Side-chain replacements in an antibody Fv against ribosome hibernation promoting factor

The target is ribosome hibernation promoting factor from Verrucomicrobiota: MQIQWNPQGIKLTAPLYSYIEKKLQKLKRYEDRIVAAHVTVQHDPPKASLNKQAFVVKVHLSLPGPDLHAEDHGHDLYQAIDLITDRLEGQLRRRKTELTEKRRHESREAKGEVHSGPPPE

The starting Fv, with its heavy chain (HC) and light chain (LC) each numbered sequentially: VH: QVQLVQSGAEVKKPGSSVKVSCKASGYTSTKYLVNWVRQAPGQGLEYLGIITPNYGVTNYNEKFKGRVTITADKSTSTAYMELSSLRSEDTAVYYCAREETTYIPSAETENVWGQGTMVTVSS VL: DVVMTQSPLSLPVTLGQPASISCRSSQSLVDSDGNTYLYWFQQRPGQSPRRLIYQASKRASGVPDRFSGSGSGTDFTLKISRVEAEDVGVYYCMQDFRPTLTFGQGTKLEIK

Every structure and binding effect here is a computed prediction, not a measurement.

Trial 1. HC Asn59→Asp, in CDR-H2, ranks lower than the starting design. The asparagine rests against target Ala14 and hydrogen-bonds to target Ser18. Aspartate has nearly the same shape, but it is charged and cannot donate a hydrogen bond. Either difference could matter, though the variant's placement is too uncertain to tell.

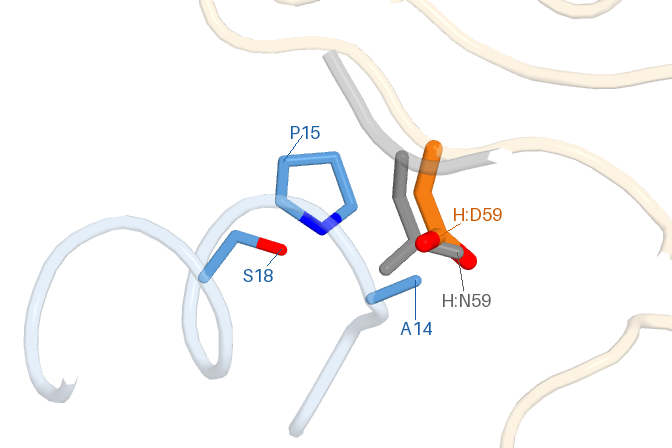
HC Asn59→Asp, with the old side chain in gray, the new one in orange, and target Ala14, Pro15 and Ser18 in blue. Only one of the repeated predictions is pictured each time, with dashes for its possible hydrogen bonds; the discussion ignores those that don't recur across predictions.

Trial 2. With HC Ile50→Leu, in CDR-H2, predicted binding is weaker than for the starting design. Isoleucine lies against the ring of target Pro15, while leucine yields no reliable model of the complex. Both are hydrophobic and equal in size, so the fit may depend on where the side chain branches.

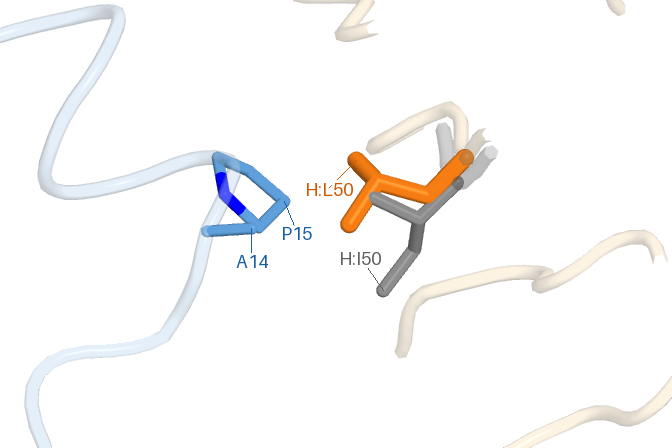
HC Ile50→Leu near target Ala14 and Pro15, with the variant overlaid on the earlier design's pose.

Trial 3. LC Asp96→Ile, in CDR-L3, is expected to give a weaker binder. Aspartate forms a salt bridge with target Lys11, which isoleucine cannot do. The new contacts are uncertain, but depriving the lysine of a negative partner is a likely cost.

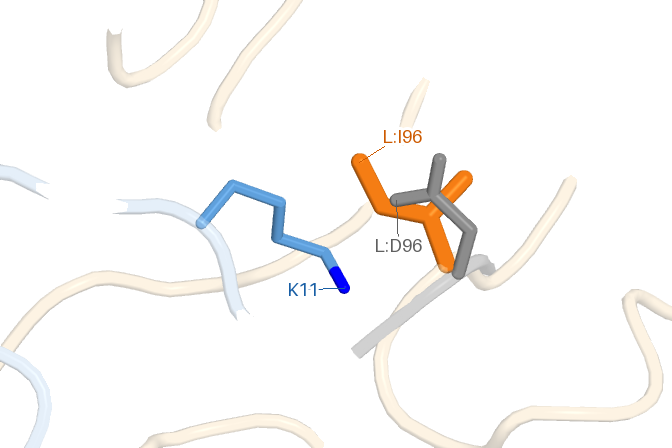
LC Asp96→Ile beside target Lys11.

Trial 4. HC Thr102→Ser, in CDR-H3, leaves predicted binding about the same. Threonine has no consistent contact with the target, and serine only grazes target Lys11. Nearby, HC Ile104 loses contact with target Ile10 and HC Pro105 with target Lys11, at no evident net cost. The starting design remains the best design so far.

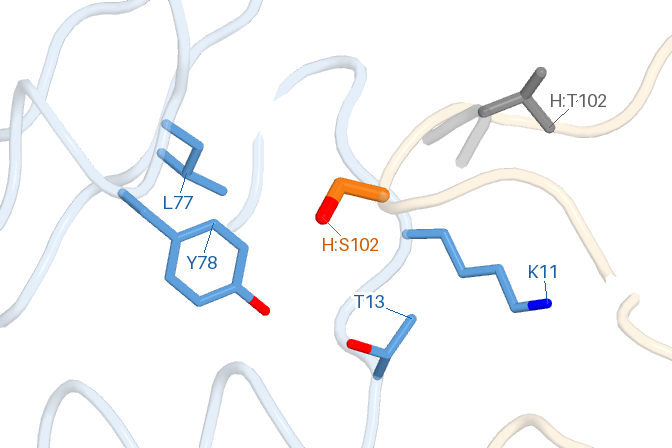
HC Thr102→Ser with target Lys11, Thr13, Leu77 and Tyr78, the old binder overlaid on the new pose.

Trial 5. Predicted binding is weaker after LC Tyr37→His, in CDR-L1. Tyrosine lies against target Lys11. Histidine's smaller ring may be a poorer neighbor for that lysine, but the variant cannot be positioned well enough to check.

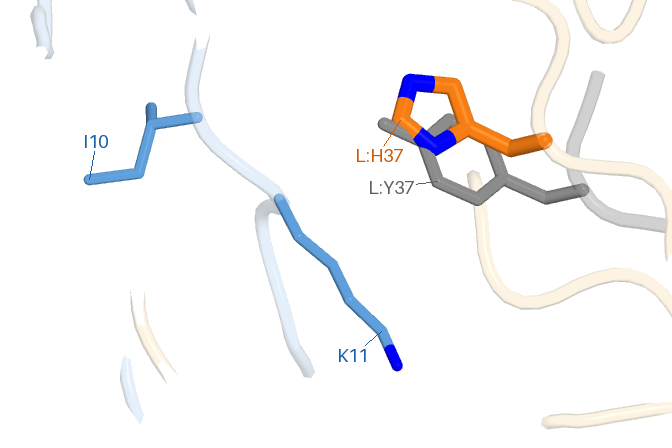
LC Tyr37→His beside target Ile10 and Lys11.

Trial 6. LC Asp33→Asn, in CDR-L1, ranks lower. Aspartate touches target Gln8 and hydrogen-bonds to the backbone of target Gly9. Asparagine could in principle do both, yet no dependable bound arrangement emerges. This suggests that the charged carboxylate, a stronger hydrogen-bond acceptor than an amide, is useful here.

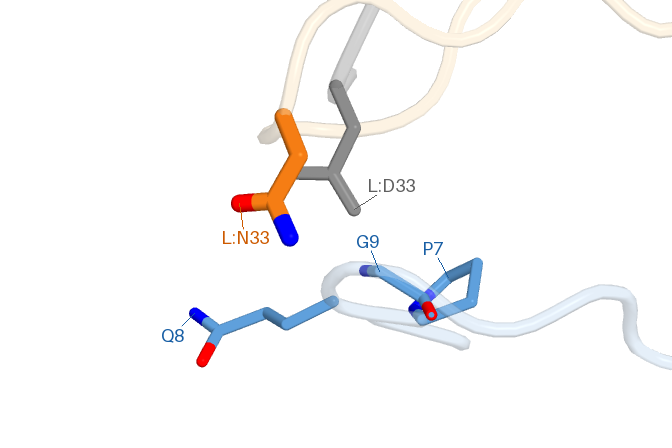
LC Asp33→Asn with target Pro7, Gln8 and Gly9.

Trial 7. Together, LC Asp33→Glu in CDR-L1 and LC Leu101→Tyr in CDR-L3 rank higher than the starting design. Glutamate keeps the charge, the contact with target Gln8 and the bond to the target Gly9 backbone. Leucine has no regular target partner, whereas tyrosine reaches target Ala14 and hydrogen-bonds to its backbone. HC Ile104 loses contact with target Ile10. The tyrosine's added reach is a plausible explanation, but neither replacement is tested alone. Both are carried forward.

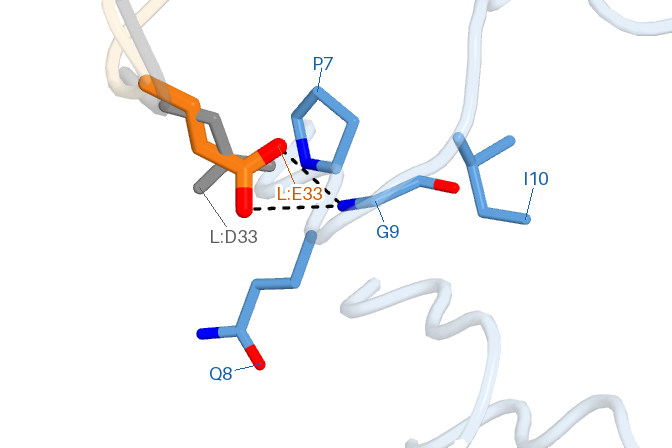
LC Asp33→Glu with target Pro7, Gln8, Gly9 and Ile10.

Trial 8. LC Phe97→Pro, in CDR-L3, is expected to make a far weaker binder than the best design so far. Phenylalanine makes no lasting target contact and the variant has no trustworthy placement, so contacts do not explain the drop. Proline restricts the backbone and removes an amide hydrogen, which may distort the loop that presents LC Asp96 to the target.

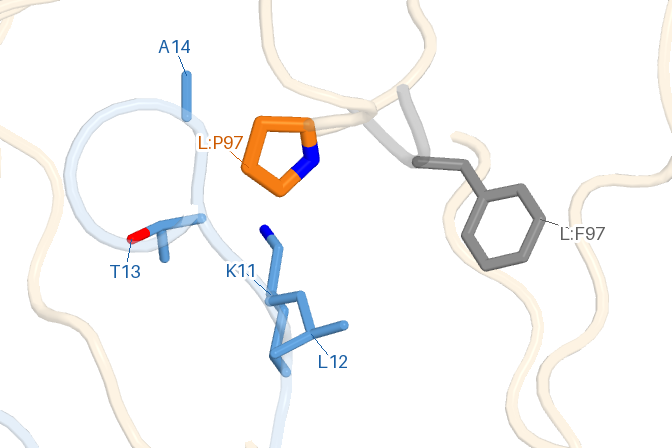
LC Phe97→Pro near target Lys11, Leu12, Thr13 and Ala14, with the variant overlaid on the earlier design's pose.

Trial 9. Combining HC Ile50→Lys in CDR-H2 with LC Tyr37→Ile in CDR-L1 makes predicted binding far weaker. The original residues touch target Pro15 and Lys11, respectively, and the new contacts cannot be assigned. Lysine brings a charge to a nonpolar contact, while isoleucine puts a short, branched hydrocarbon in place of a long side chain with a polar tip. Either or both could be responsible.

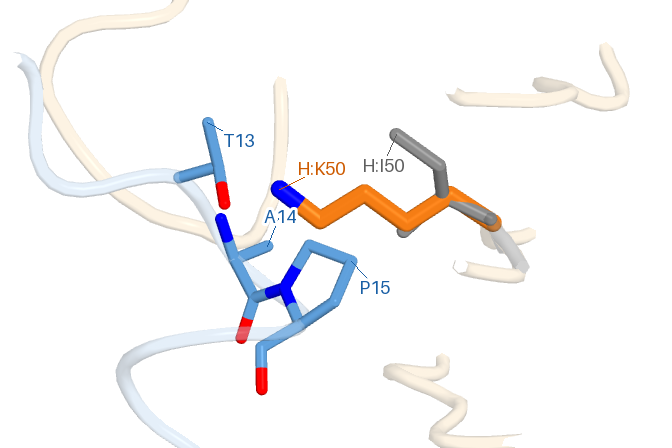
HC Ile50→Lys near target Thr13, Ala14 and Pro15, with the variant overlaid on the earlier design's pose.

Trial 10. LC Tyr37→Gln ranks higher and is kept in the best design so far. Tyrosine sits against target Lys11, whereas glutamine only brushes it, so the contacts do not account for the gain. A flexible, neutral, polar side chain seems acceptable beside the lysine in this version of the binder.

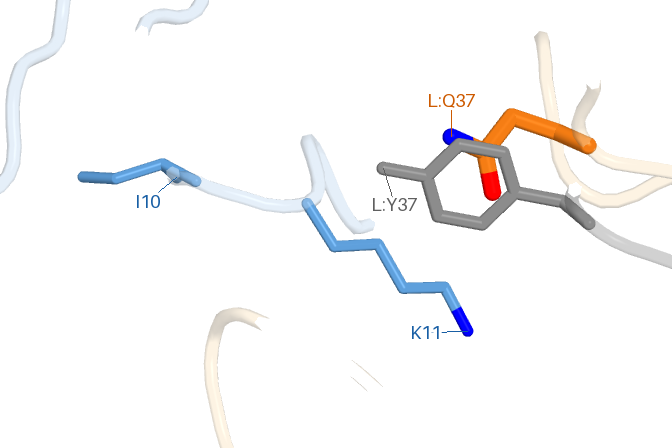
LC Tyr37→Gln beside target Ile10 and Lys11.

Trial 11. The pair HC Thr52→Ser in CDR-H2 and LC Ser32→Thr in CDR-L1 ranks far lower. In the best design so far, HC Thr52 meets target Pro15 and LC Ser32 hydrogen-bonds to target Asn6. How the variant would sit is unclear. Removing a methyl group may loosen the first contact and adding one may crowd the second, but their effects cannot be separated.

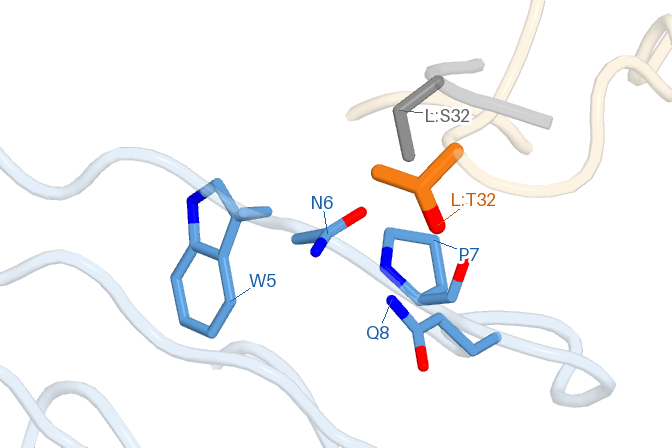
LC Ser32→Thr near target Trp5, Asn6, Pro7 and Gln8, with the variant overlaid on the earlier design's pose.

Trial 12. With LC Asp31→Tyr in CDR-L1 and LC Asp96→Ser in CDR-L3, the Fv is expected to be a weaker binder. LC Asp31 has no consistent target contact, and tyrosine there reaches target Pro7 and Leu12. Serine, however, gives up the salt bridge to target Lys11 and only skims that residue and target Leu12. CDR-L1 also changes partners: LC Asn35 gains a hydrogen bond to the target Ile10 backbone, LC Ser32 loses its bond to target Asn6, and LC Glu33 releases target Gln8 and Gly9. As in trial 3, the missing salt bridge is a likely cost, though the CDR-L1 changes may contribute.

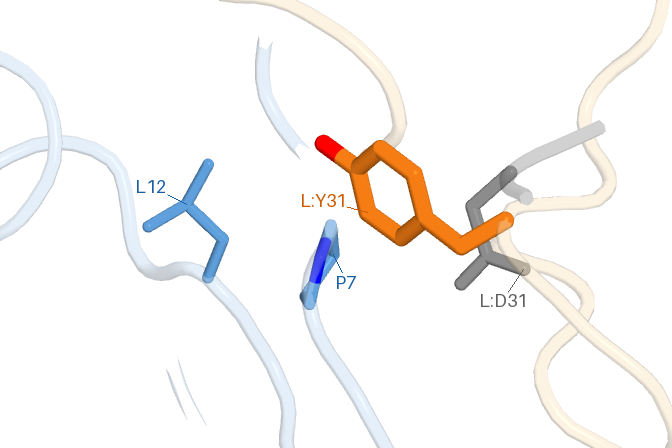
LC Asp31→Tyr with target Pro7 and Leu12.

Trial 13. HC Thr102→Ser, now made on a design carrying three LC replacements, again ranks about the same and is not kept. Neither residue steadily engages the target, which fits a position where the methyl group matters little.

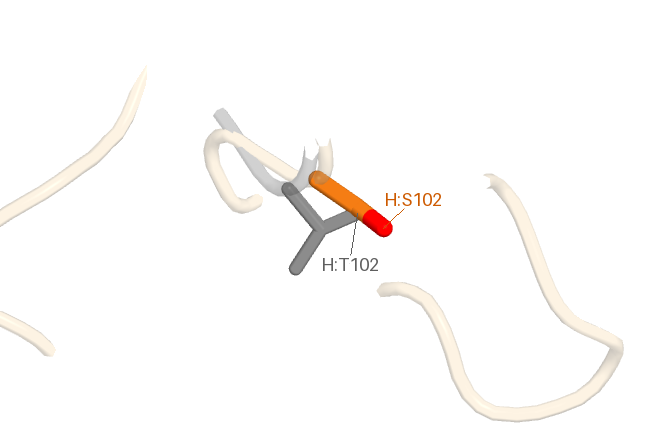
HC Thr102→Ser, with no target residue close enough to be drawn.

Trial 14. For HC Thr52→Glu, in CDR-H2, predicted binding is stronger, and the replacement is carried forward. Glutamate lies against target Pro15 as threonine does, while HC Leu33 loses its contact with that proline. These contacts offer no clear reason for the gain. Glutamate's methylene groups may preserve the nonpolar contact while letting its charged end reach water.

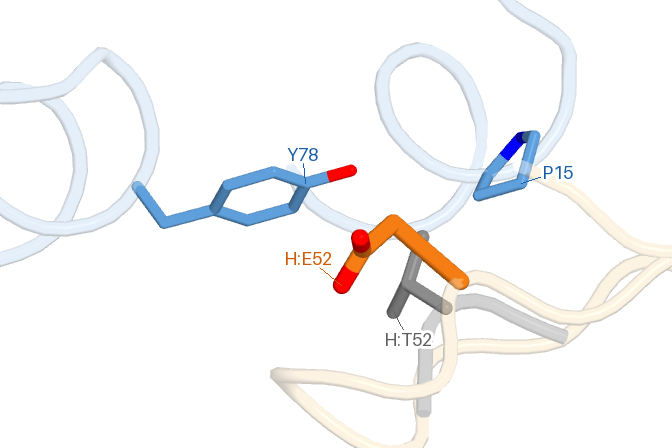
HC Thr52→Glu with target Pro15 and Tyr78.

Trial 15. LC Gln37→Tyr, which restores the starting residue, ranks higher and gives the new best design so far. A glancing touch on target Lys11 becomes close packing, and HC Pro105 gains contacts with target Gly9, Ile10 and Lys11. LC Ser32 loses a hydrogen bond to the target Pro7 backbone. The preference is the reverse of trial 10, and the only sequence difference between the two comparisons is HC Glu52. The choice at LC position 37 may therefore depend on how the rest of the Fv is seated.

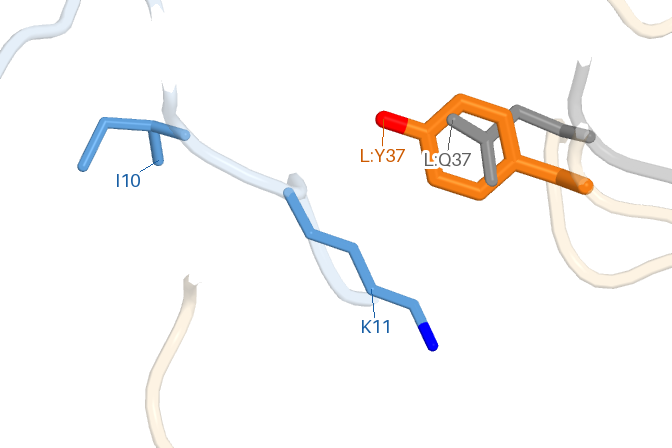
LC Gln37→Tyr beside target Ile10 and Lys11.

Trial 16. HC Val57→Phe, in CDR-H2, weakens predicted binding and is not kept. Valine fits against target Pro15, Tyr19 and Tyr78. Phenylalanine retains both tyrosines but loses the proline, suggesting that a compact side chain meets all three more easily than a large ring.

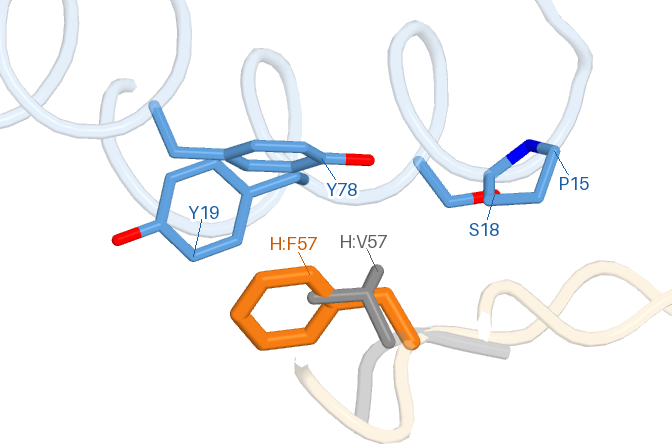
HC Val57→Phe with target Pro15, Ser18, Tyr19 and Tyr78.

The best design overall comes from trial 15: VH: QVQLVQSGAEVKKPGSSVKVSCKASGYTSTKYLVNWVRQAPGQGLEYLGIIEPNYGVTNYNEKFKGRVTITADKSTSTAYMELSSLRSEDTAVYYCAREETTYIPSAETENVWGQGTMVTVSS VL: DVVMTQSPLSLPVTLGQPASISCRSSQSLVDSEGNTYLYWFQQRPGQSPRRLIYQASKRASGVPDRFSGSGSGTDFTLKISRVEAEDVGVYYCMQDFRPTYTFGQGTKLEIK

It differs from the start by HC Thr52→Glu, LC Asp33→Glu and LC Leu101→Tyr. It ranks far higher than the starting design, and its interface is modeled with confidence.

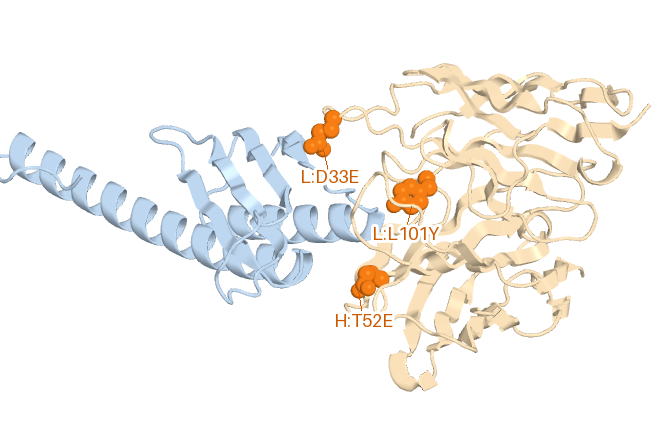
The whole final complex, with the target in pale blue, the binder in pale orange, and HC Glu52, LC Glu33 and LC Tyr101 as orange spheres.

The predictions favor a binder that surrounds target Lys11 with acidic and aromatic side chains. In the final model, LC Asp96 and HC Glu99 form salt bridges to it, LC Tyr39 supplies a hydrogen bond, and LC Tyr37 and HC Pro105 press against it. HC Tyr103 bonds to it backbone to backbone while covering target Thr13, Leu16, Phe55 and Leu77. Nearby, an acid is favored at LC position 33, facing the target Gly9 backbone, and LC position 37 takes tyrosine or glutamine depending on context.

Around target Ala14 and Pro15, the predictions favor close nonpolar packing bordered by hydrogen bonds. HC Ile50 and the compact HC Val57 meet the proline, and HC Glu52 touches both it and target Tyr78 in the final model. The neutral amide of HC Asn59 bonds to target Ser18, HC Tyr55 to target Asp76, and LC Arg98 to target Tyr17. LC Tyr101, favored jointly with LC Glu33, reaches the target Ala14 backbone.

The predictions disfavor removing the acid at LC position 33 or 96, histidine at LC position 37, and proline at LC position 97. On the HC, they argue against leucine at position 50, a bulky ring at 57 and aspartate at 59.